# Design review: a minibinder against the Tol-pal system-associated acyl-CoA thioesterase

Target sequence: MSSEFTWEVRVYYEDTDAGGIVYYANYLKFFERARTEWLRSLGVNQDILLREHDAMFVVKNVSADYHAPARLDDVIKLTLRIDKLGRASIQFVQEAWCGGRLLNTAHVKVGCVDSALRPRAVPDAVAARMRA

Starting binder sequence: GHRIEIDFEKYGVLLARDGYYYVDAEGERLRLSRDQFYIFLAYLEVAQRVGLSEEERRELLRAIKRSPEEFYRLLRKYEARQ

Co-folded model of the target and the binder:
């Protein structure tokens, strides 16, 4: 398994329900943060992408399998890899782990669009960084 | 474990330049903060697997804007019914 990006989050009170378990939707929020930090790690600034290339990424579809809960004060390791890089789309596989236990697996499809929300190609320079 | 699938295009999801998420639900276009948007995704997950009446769906949607605590209280109430 090569070129896997990781990001860690600690579970705080605000992330959990009254029983101390992470709300289901918060995994999606953690995964979104991981995608943002992954882009940053490639040197991709999303404001510049929109301003200079008229391009932005929008989520089209998310599916997630919930395997086990996370609790207050857990440290979650978020993993991210590209499953498929299309001309105008990216398919991610993202996982959440705690202490070697798999908590959540997500498949996320992201589209590249212009400011009019029309599909457009991922800019070549950005796509090259994703392949590197 | 359980599985969810959310088609963002079905709900017209848009993160606008004003920093707010816009979504289509129950015949309305809702304007949500980032935190409210992820609570809305929780609503969608419950709505996919729990039989909610139209009134219950509207009650949950209104709670998103009022209080995360009220939303999750109602959500657990409706989940426990199943």
């Amino acid at each position: 398994m090569s070129s896997e990006f990781t990001w860690e989050v600690r579970v705080y009170y605000e992330d959990t329900d009254a029983g101390g378990i992470v709300y289901y939707a918060n995994y999606l929020k953690f995964f979104e943060r991981a995608r943002t930090e992954w882009l940053r790690s490639l040197g991709v600034n999303q404001d510049i992408l929109l301003r200079e290339h008229d391009a932005m990424f929008v989520v089209k579809n998310v599916s997630a399998d919930y395997h086990a809960p996370a609790r207050l004060d857990d440290v979650i390791k978020l993993t991210l890899r590209i499953d498929k890089l299309g001309r105008a789309s990216i398919q991610f596989v993202q996982e959440a782990w705690c202490g070697g236990r798999l908590l959540n697996t997500a498949h996320v499809k992201v589209g590249c669009v212009d400011s009019a929300l029309r599909p457009r190609a991922v800019p070549d320079a950005v796509a090259a960084r994703m392949r590197a | 474990g359980h599985r969810i699938e959310i088609d963002f295009e079905k709900y017209g999801v848009l993160l606008a330049r004003d920093g707010y998420y816009y979504v289509d639900a129950e015949g309305e276009r809702l304007r949500l903060s980032r935190d409210q948007f992820y609570i809305f995704l929780a609503y969608l997950e419950v709505a996919q697997r729990v039989g909610l009446s139209e009134e219950e769906r509207r009650e949950l949607l209104r709670a998103i804007k009022r209080s995360p605590e009220e939303f999750y209280r109602l959500l657990r109430k409706y989940e426990a019914r199943q």

The target is the Tol-pal system-associated acyl-CoA thioesterase of Pseudomonadota. Its site combines a strand edge, from Val59 to Tyr66, with a mostly helical patch that presents Tyr23, Tyr24, Leu28, Lys29 and Glu32.

The 82-residue binder pairs with that edge through backbone hydrogen bonds: its His2, Ile4, Ile6 and Phe8 meet target Tyr66, Ala64, Val62 and Lys60, respectively. The binder's first helix lies across the helical patch, and Tyr72 of its third helix reaches target Tyr23.

All structures and all gains or losses in binding are computed, and none has been checked by experiment. Each candidate is made from the running best and compared with it.

## The first strand and the Tyr24 patch

Arg3Pro + Arg17Ser is predicted to diminish binding greatly. Arg3, in the binder's first strand, forms a salt bridge with target Asp65, whereas proline only grazes target Ser63 to Asp65. Nearby, binder His2 and Glu5 lose their packing against target Tyr66 and Ser63. Loop residue 17 gives up a faint contact with target Leu50. Proline's constrained backbone suits strands poorly and is the likelier cause, though the pair does not isolate it.

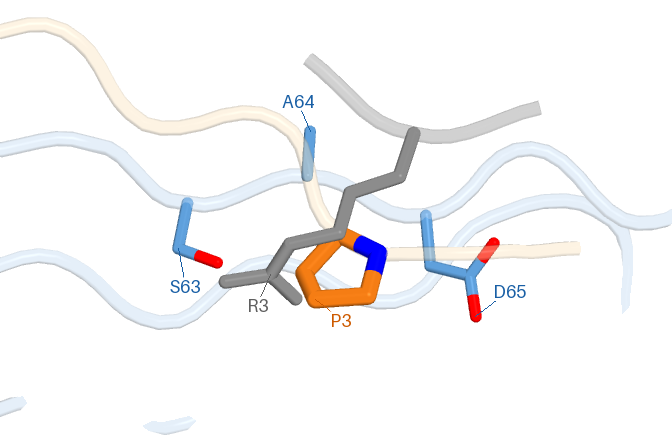
Arg3Pro beside target Ser63, Ala64 and Asp65, with the old side chain in gray, the new one in orange and target residues in blue. Here and below, any dashes link polar atoms that lie close in one sampled model; a bond that most other predictions lack is treated as absent in the text.

With Arg3Lys + Glu45Asp, predicted binding is stronger. Lysine preserves the salt bridge to target Asp65. In the first helix, the shorter Asp45 still rests against target Tyr24 and now also hydrogen-bonds to it. Packing appears between binder Ile4 and target Leu28, and between binder Pro68 and Tyr72 and target Tyr23 and Tyr24, respectively. A closer fit around the tyrosines plausibly explains the gain. Both mutations are carried forward in the new running best.

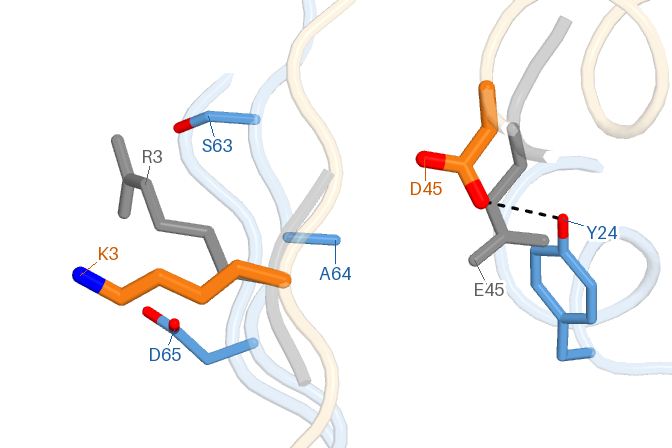
Arg3Lys + Glu45Asp with target Tyr24, Ser63, Ala64 and Asp65.

Arg49Glu + Leu75Met is inferior by the score. Both original residues only skim target Tyr24. Glu49, in the first helix, has no lasting contact with the target, while Met75, in the third, settles against the tyrosine. The contacts do not clearly explain the decline.

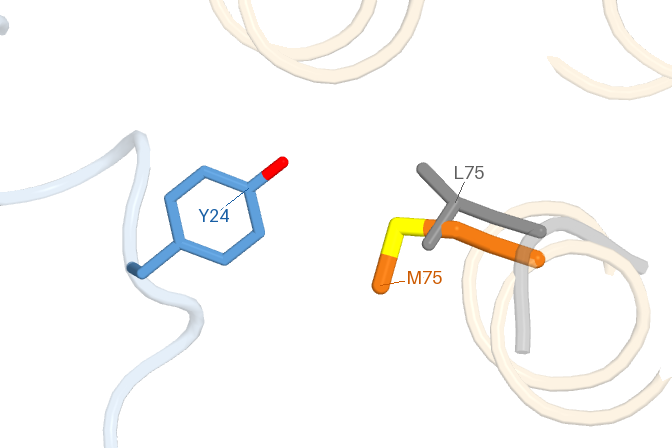
Leu75Met next to target Tyr24.

Arg49Ile + Glu69Ile is strongly disfavored by the calculation, which finds no reliable placement for the binder. In the running best, Arg49 and third-helix Glu69 lie at the fringes of target Tyr24 and Tyr23. Replacing charged helix residues with hydrophobic, β-branched ones may harm the binder's own fold, but there are no trustworthy new contacts to test that idea.

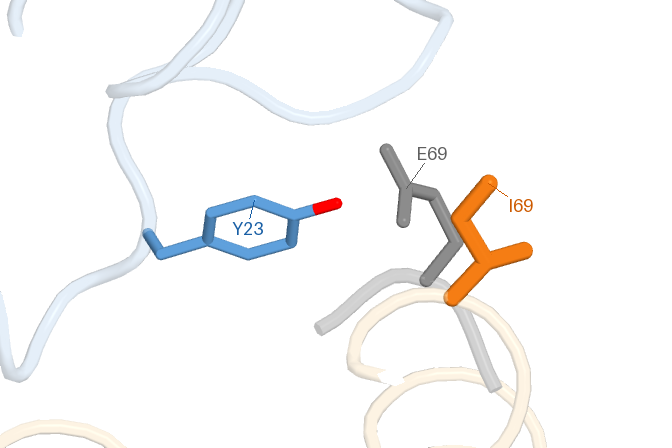
Glu69Ile near target Tyr23, with the variant laid onto the earlier design's pose.

For His2Phe + Arg17Glu, predicted affinity is much lower. Phenylalanine keeps histidine's contacts with target Tyr24 and Tyr66, including the backbone bond. Glu17 stays near target Leu50 but loses arginine's light contact with target Asp47, which might repel it. Binder Glu9 gains a salt bridge to target Lys60, while Lys3 loses its bridge to target Asp65 and Tyr72 comes off target Tyr24. Either mutation could be responsible.

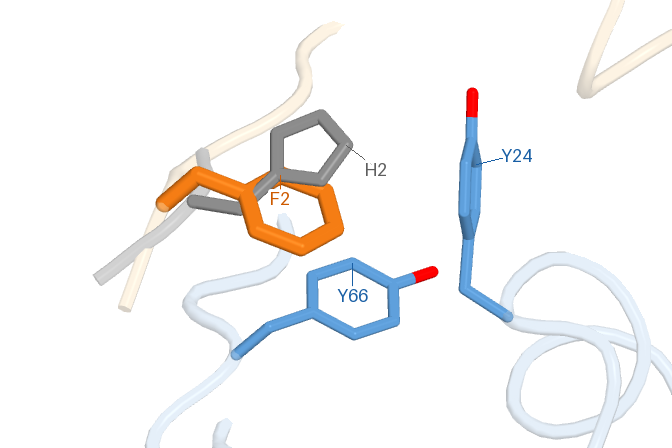
His2Phe with target Tyr24 and Tyr66.

Ile4Met + Asp45Glu makes predicted binding far weaker. Met4 retains the strand's backbone bond to target Ala64 but no longer packs against that residue. Returning to glutamate at 45 removes the hydrogen bond to target Tyr24, and binder Ala42 loses both its backbone hydrogen bond and its packing with the same tyrosine. The salt bridge from binder Lys3 also goes. This fits a preference for the shorter acid, although methionine may share the blame.

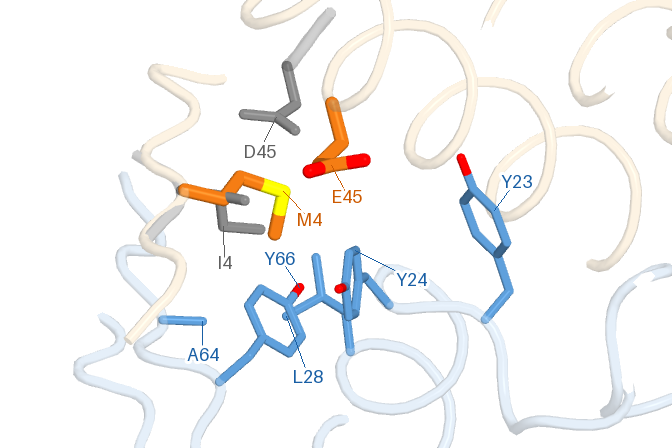
Ile4Met + Asp45Glu among target Tyr23, Tyr24, Leu28, Ala64 and Tyr66.

## The rim and the face around Leu28

Asp7Met + Arg17Val is far inferior by the score, and the complex cannot be modelled with confidence. Beforehand, Asp7 at the end of the first strand brushes target Lys60 and Asn61, and Arg17 brushes target Asp47 and Leu50. Each mutation removes a charge near an opposite one on the target, so these rim residues may matter more than their light contacts suggest.

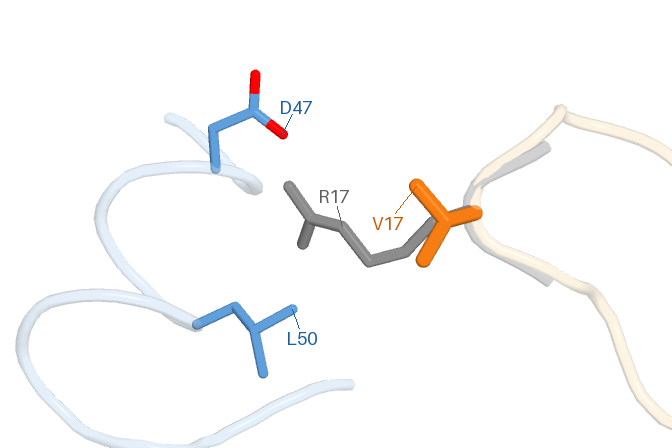
Arg17Val near target Asp47 and Leu50, with the variant superimposed on the earlier design's pose.

Ile4Val + Arg34Val is predicted to boost binding. Valine, well suited to strands, keeps the backbone bond from position 4 to target Ala64 and the contact with target Tyr66, while its other packing moves from target Leu28 and Ala64 to Tyr24. In the first helix, Arg34 forms a salt bridge with target Glu32 but also sits close to the positive target residues Lys29 and Arg33. Val34 merely grazes Lys29.

Relief of that repulsion may outweigh the lost bridge, or Val4 may simply fit better. The gain comes even though binder His2 loses packing with target Tyr66, Lys3 its salt bridge to target Asp65, and Ile6 its backbone bond to target Asn61. This candidate becomes the running best, with both valines added to Lys3 and Asp45.

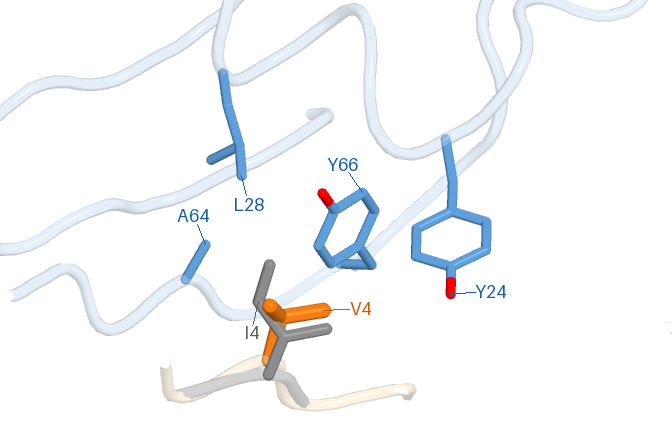
Ile4Val with target Tyr24, Leu28, Ala64 and Tyr66.

Leu41Phe + Glu69Arg lowers predicted affinity sharply. From the first helix, Phe41 extends leucine's contact with target Leu28 to Ala25 and Val62, while residue 69 remains marginal to target Tyr23. However, binder Val4 and Pro68 separate from target Tyr24 and Tyr23, and binder Asp35 loses a salt bridge with target Lys29. The larger ring may wedge the surfaces apart.

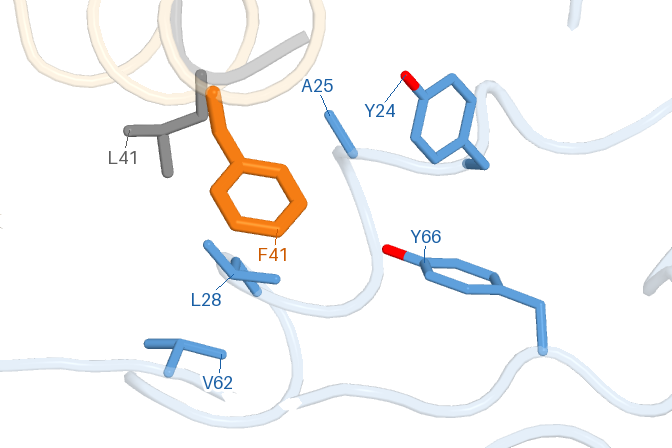
Leu41Phe among target Tyr24, Ala25, Leu28, Val62 and Tyr66.

## The strand edge and its neighboring contacts

Lys3Arg + Leu14Ser gives weaker predicted binding. Arginine restores the salt bridge to target Asp65 and adds a hydrogen bond to target Ser63, and binder His2 and Ile6 recover their contacts with target Tyr66 and Asn61. Against that, Ser14 in the second strand loses leucine's slight contact with target Leu117, and binder Val4 leaves target Tyr24. The hydrophobic losses may cost more than the added contacts return.

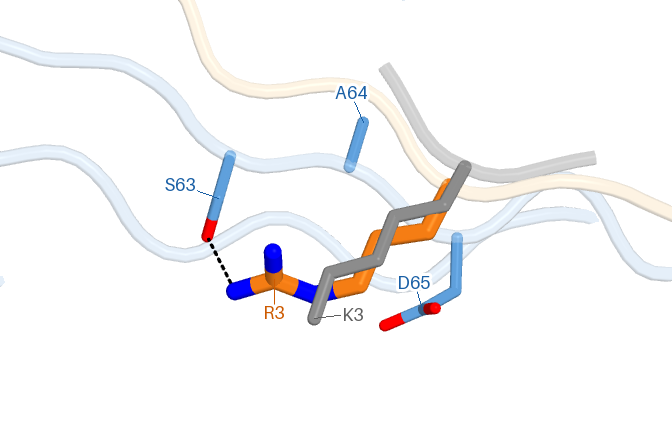
Lys3Arg opposite target Ser63, Ala64 and Asp65.

His2Ile + Ile6Asn is heavily disfavored by the calculation and yields no dependable binding geometry. In the running best, both positions pair with the target strand through their backbones, and His2 also leans on target Tyr24. Asparagine favors strands less than isoleucine does and could loosen the pairing, but its effect is not separated from that of Ile2.

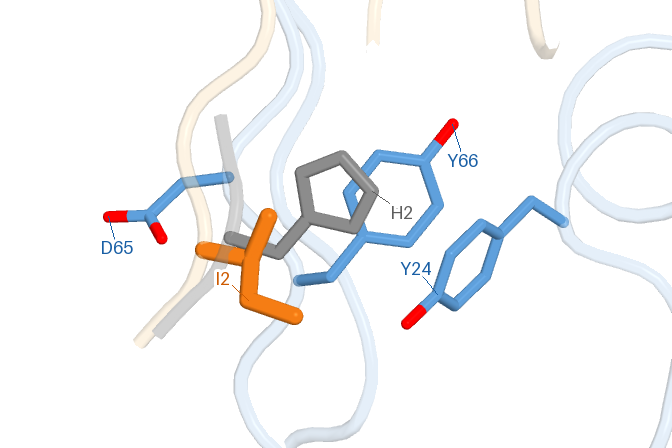
His2Ile with target Tyr24, Asp65 and Tyr66.

Phe8Met + Pro68Val is much inferior by the score, with the binder's position left uncertain. Phe8, in the loop after the first strand, normally covers target Val59, Lys60 and Val62, and Pro68 in the third helix meets target Tyr23. Flexible methionine may replace the ring poorly, and valine may alter the helix.

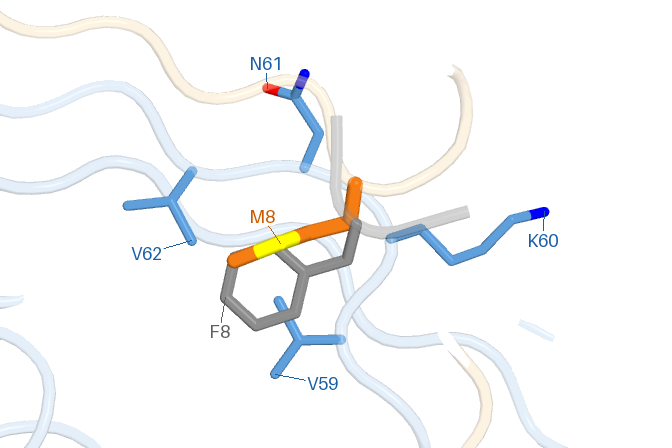
Phe8Met beside target Val59, Lys60, Asn61 and Val62.

Glu9Gly + Tyr72His is predicted to diminish binding severely, and again no credible complex emerges. Glycine removes the loop side chain that lies against target Lys60 and adds flexibility. Histidine offers a smaller, more polar ring where Tyr72 spans target Tyr23 and Tyr24. Either change could undermine the interface.

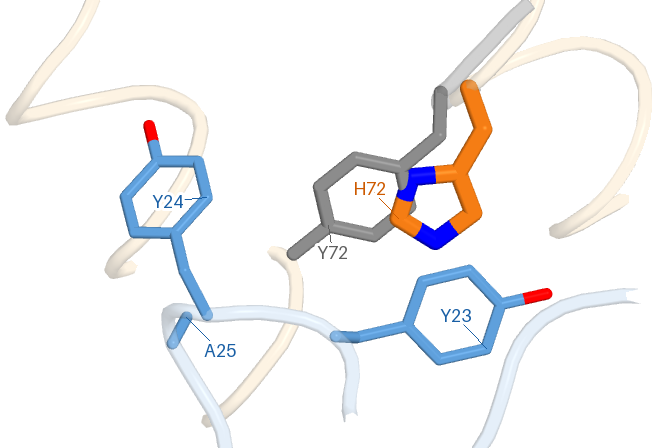
Tyr72His near target Tyr23, Tyr24 and Ala25, with the variant placed on the earlier design's pose.

With Glu5Asn + Ile6Trp, predicted affinity is far lower. Asn5 replaces packing against target Ser63 with hydrogen bonds to target Asn61 and Ser63. Trp6 keeps the strand pairing and reaches target Ala25, Leu28 and Val62. Meanwhile the binder's helix contacts rearrange: Ala42 loses its hold on target Tyr24, and Ala42 and Leu75 meet target Tyr23 in place of Pro68. The bulky indole may gain its contacts at the expense of the fit around the tyrosines.

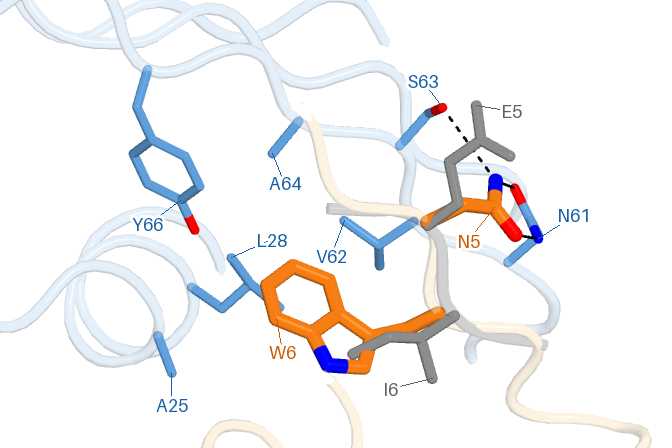
Glu5Asn + Ile6Trp with target Ala25, Leu28, Asn61, Val62 and Ser63.

His2Met + Lys3Arg leaves predicted binding much weaker. Met2 keeps histidine's contacts and adds packing against target Tyr66, Arg3 forms the salt bridge to target Asp65, and binder Ile6 regains its backbone bond to target Asn61. These apparent gains do not account for the outcome.

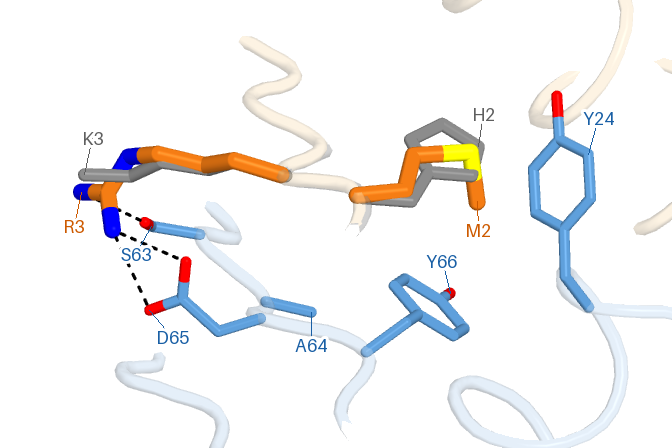
His2Met + Lys3Arg alongside target Tyr24 and Ser63 through Tyr66.

## The Lys29 face and the ends of the paired strand

Asp35Ser + Tyr38Glu is strongly disfavored by the calculation. In the first helix, Asp35 had paired with the charge of target Lys29, and Tyr38 had covered target Leu28 and Lys29. The binder now shifts: Ser35 meets target Tyr23, and Glu38 lies against target Tyr23 and Tyr24 while hydrogen-bonding to the target backbone at Tyr24 and Ala25. Binder Leu41 comes off target Leu28, and Val4 off target Tyr24. The original pair probably helps hold the helix in register.

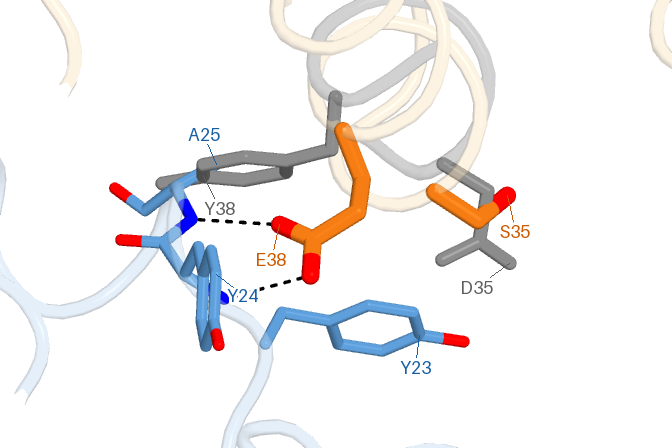
Asp35Ser + Tyr38Glu with target Tyr23, Tyr24 and Ala25, with the old binder laid onto the new pose.

His2Phe + Lys3Arg is far inferior by the score. Phe2 keeps the backbone bond and rests against target Tyr66 as well as Tyr24, and Arg3 adds a hydrogen bond to target Ser63. The contacts offer no explanation. Every candidate that replaces binder His2 fares much worse, which suggests that histidine matters, although each carries a second mutation.

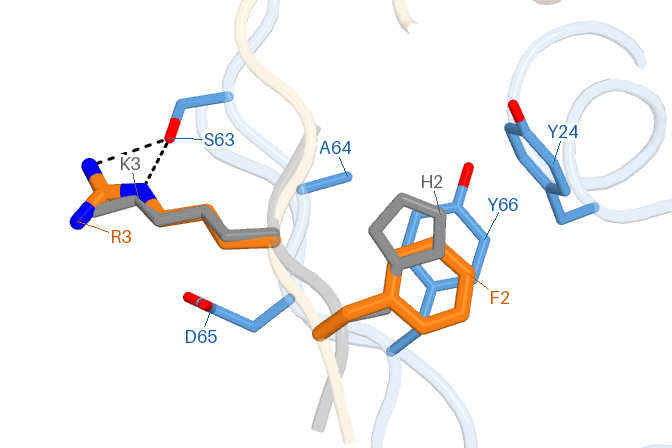
His2Phe + Lys3Arg with target Tyr24 and Ser63 through Tyr66.

For Phe8Ala + Leu14Ile, predicted binding is much weaker. Alanine keeps the backbone bond to target Lys60 but gives up the ring's packing across target Val59, Lys60 and Val62. Ile14 makes firmer contact with target Leu117 and binder Tyr38 reaches target Glu32, while binder Tyr72 loses target Tyr24. Together with the methionine candidate, this points to the Phe8 ring as a likely anchor.

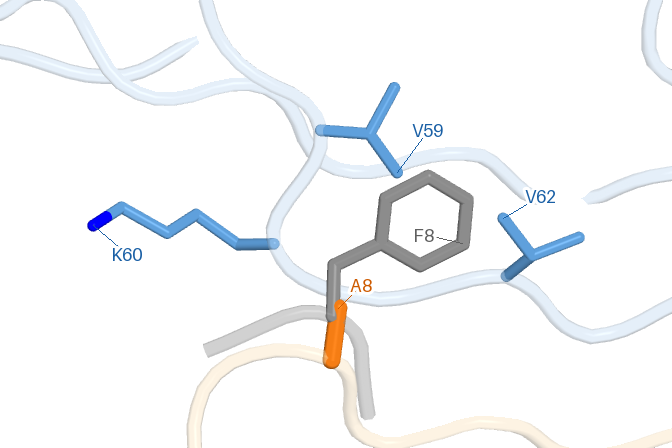
Phe8Ala facing target Val59, Lys60 and Val62.

Glu9Tyr + Tyr38Trp lowers predicted affinity by a wide margin. Tyr9 has little contact with target Lys60 and lacks glutamate's complementary charge. Trp38 still covers target Leu28 and Lys29 and extends to Glu32, but binder Asp35 loses its salt bridge, and binder Pro68 and Tyr72 lose target Tyr23 and Tyr24, respectively. Once more, a larger ring may disturb the fit around it.

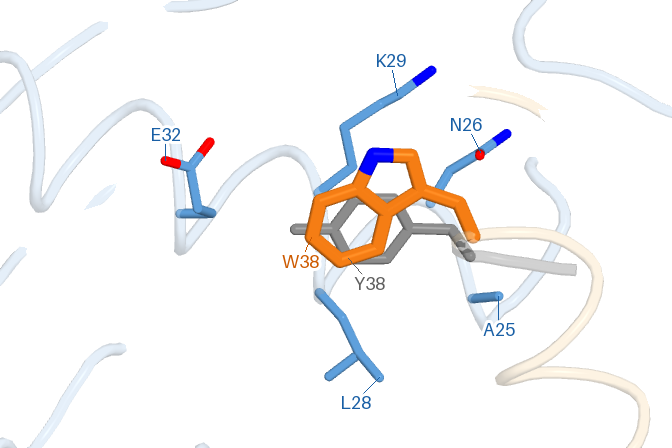
Tyr38Trp among target Ala25, Asn26, Leu28, Lys29 and Glu32.

## The whole interface

The best design overall carries Arg3Lys + Ile4Val + Arg34Val + Glu45Asp. It is far superior to the start by the score, and its interface is predicted with confidence.

Final binder sequence: GHKVEIDFEKYGVLLARDGYYYVDAEGERLRLSVDQFYIFLAYLDVAQRVGLSEEERRELLRAIKRSPEEFYRLLRKYEARQ

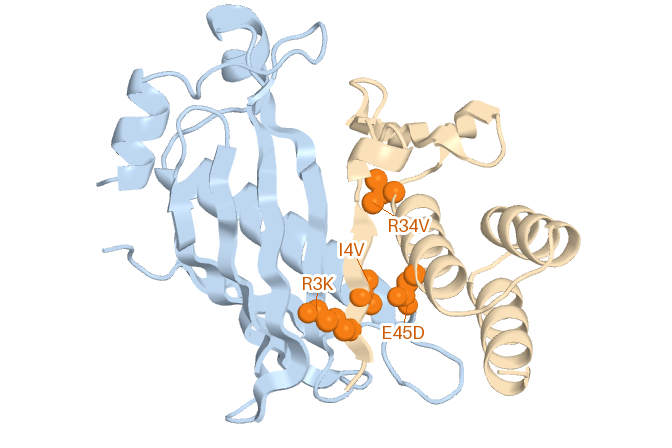
The final complex, with the target in pale blue, the binder in pale orange and the side chains that differ from the start as orange spheres.

The predictions favor a binder whose backbone at positions 2, 4, 6 and 8 pairs with the target's strand edge. Because mutations always come in pairs here, individual side-chain preferences are inferences. Along the binder strand they are histidine at 2, lysine at 3 opposite target Asp65, and compact β-branched residues at 4 and 6. In the following loop, they are phenylalanine at 8 over target Val59 and Val62, and glutamate at 9 beside target Lys60.

On the helical patch, the favored binder has an acid at 35 for target Lys29, tyrosine at 38 and leucine at 41 over target Leu28, and a small neutral residue at 34, near the target's positive charges. Binder Ala42 and the short acid Asp45 hydrogen-bond to target Tyr24, the former through its backbone. Binder Pro68 covers target Tyr23, and Tyr72 spans both tyrosines.

The predictions argue against proline in the paired strand, larger aromatics at binder positions 6, 38 and 41, and casual replacement of lightly contacting binder residues such as Leu14, Arg17 and Arg49. Extra contacts and salt bridges alone are a poor guide to predicted affinity, especially when they come with a looser fit around target Tyr23 and Tyr24.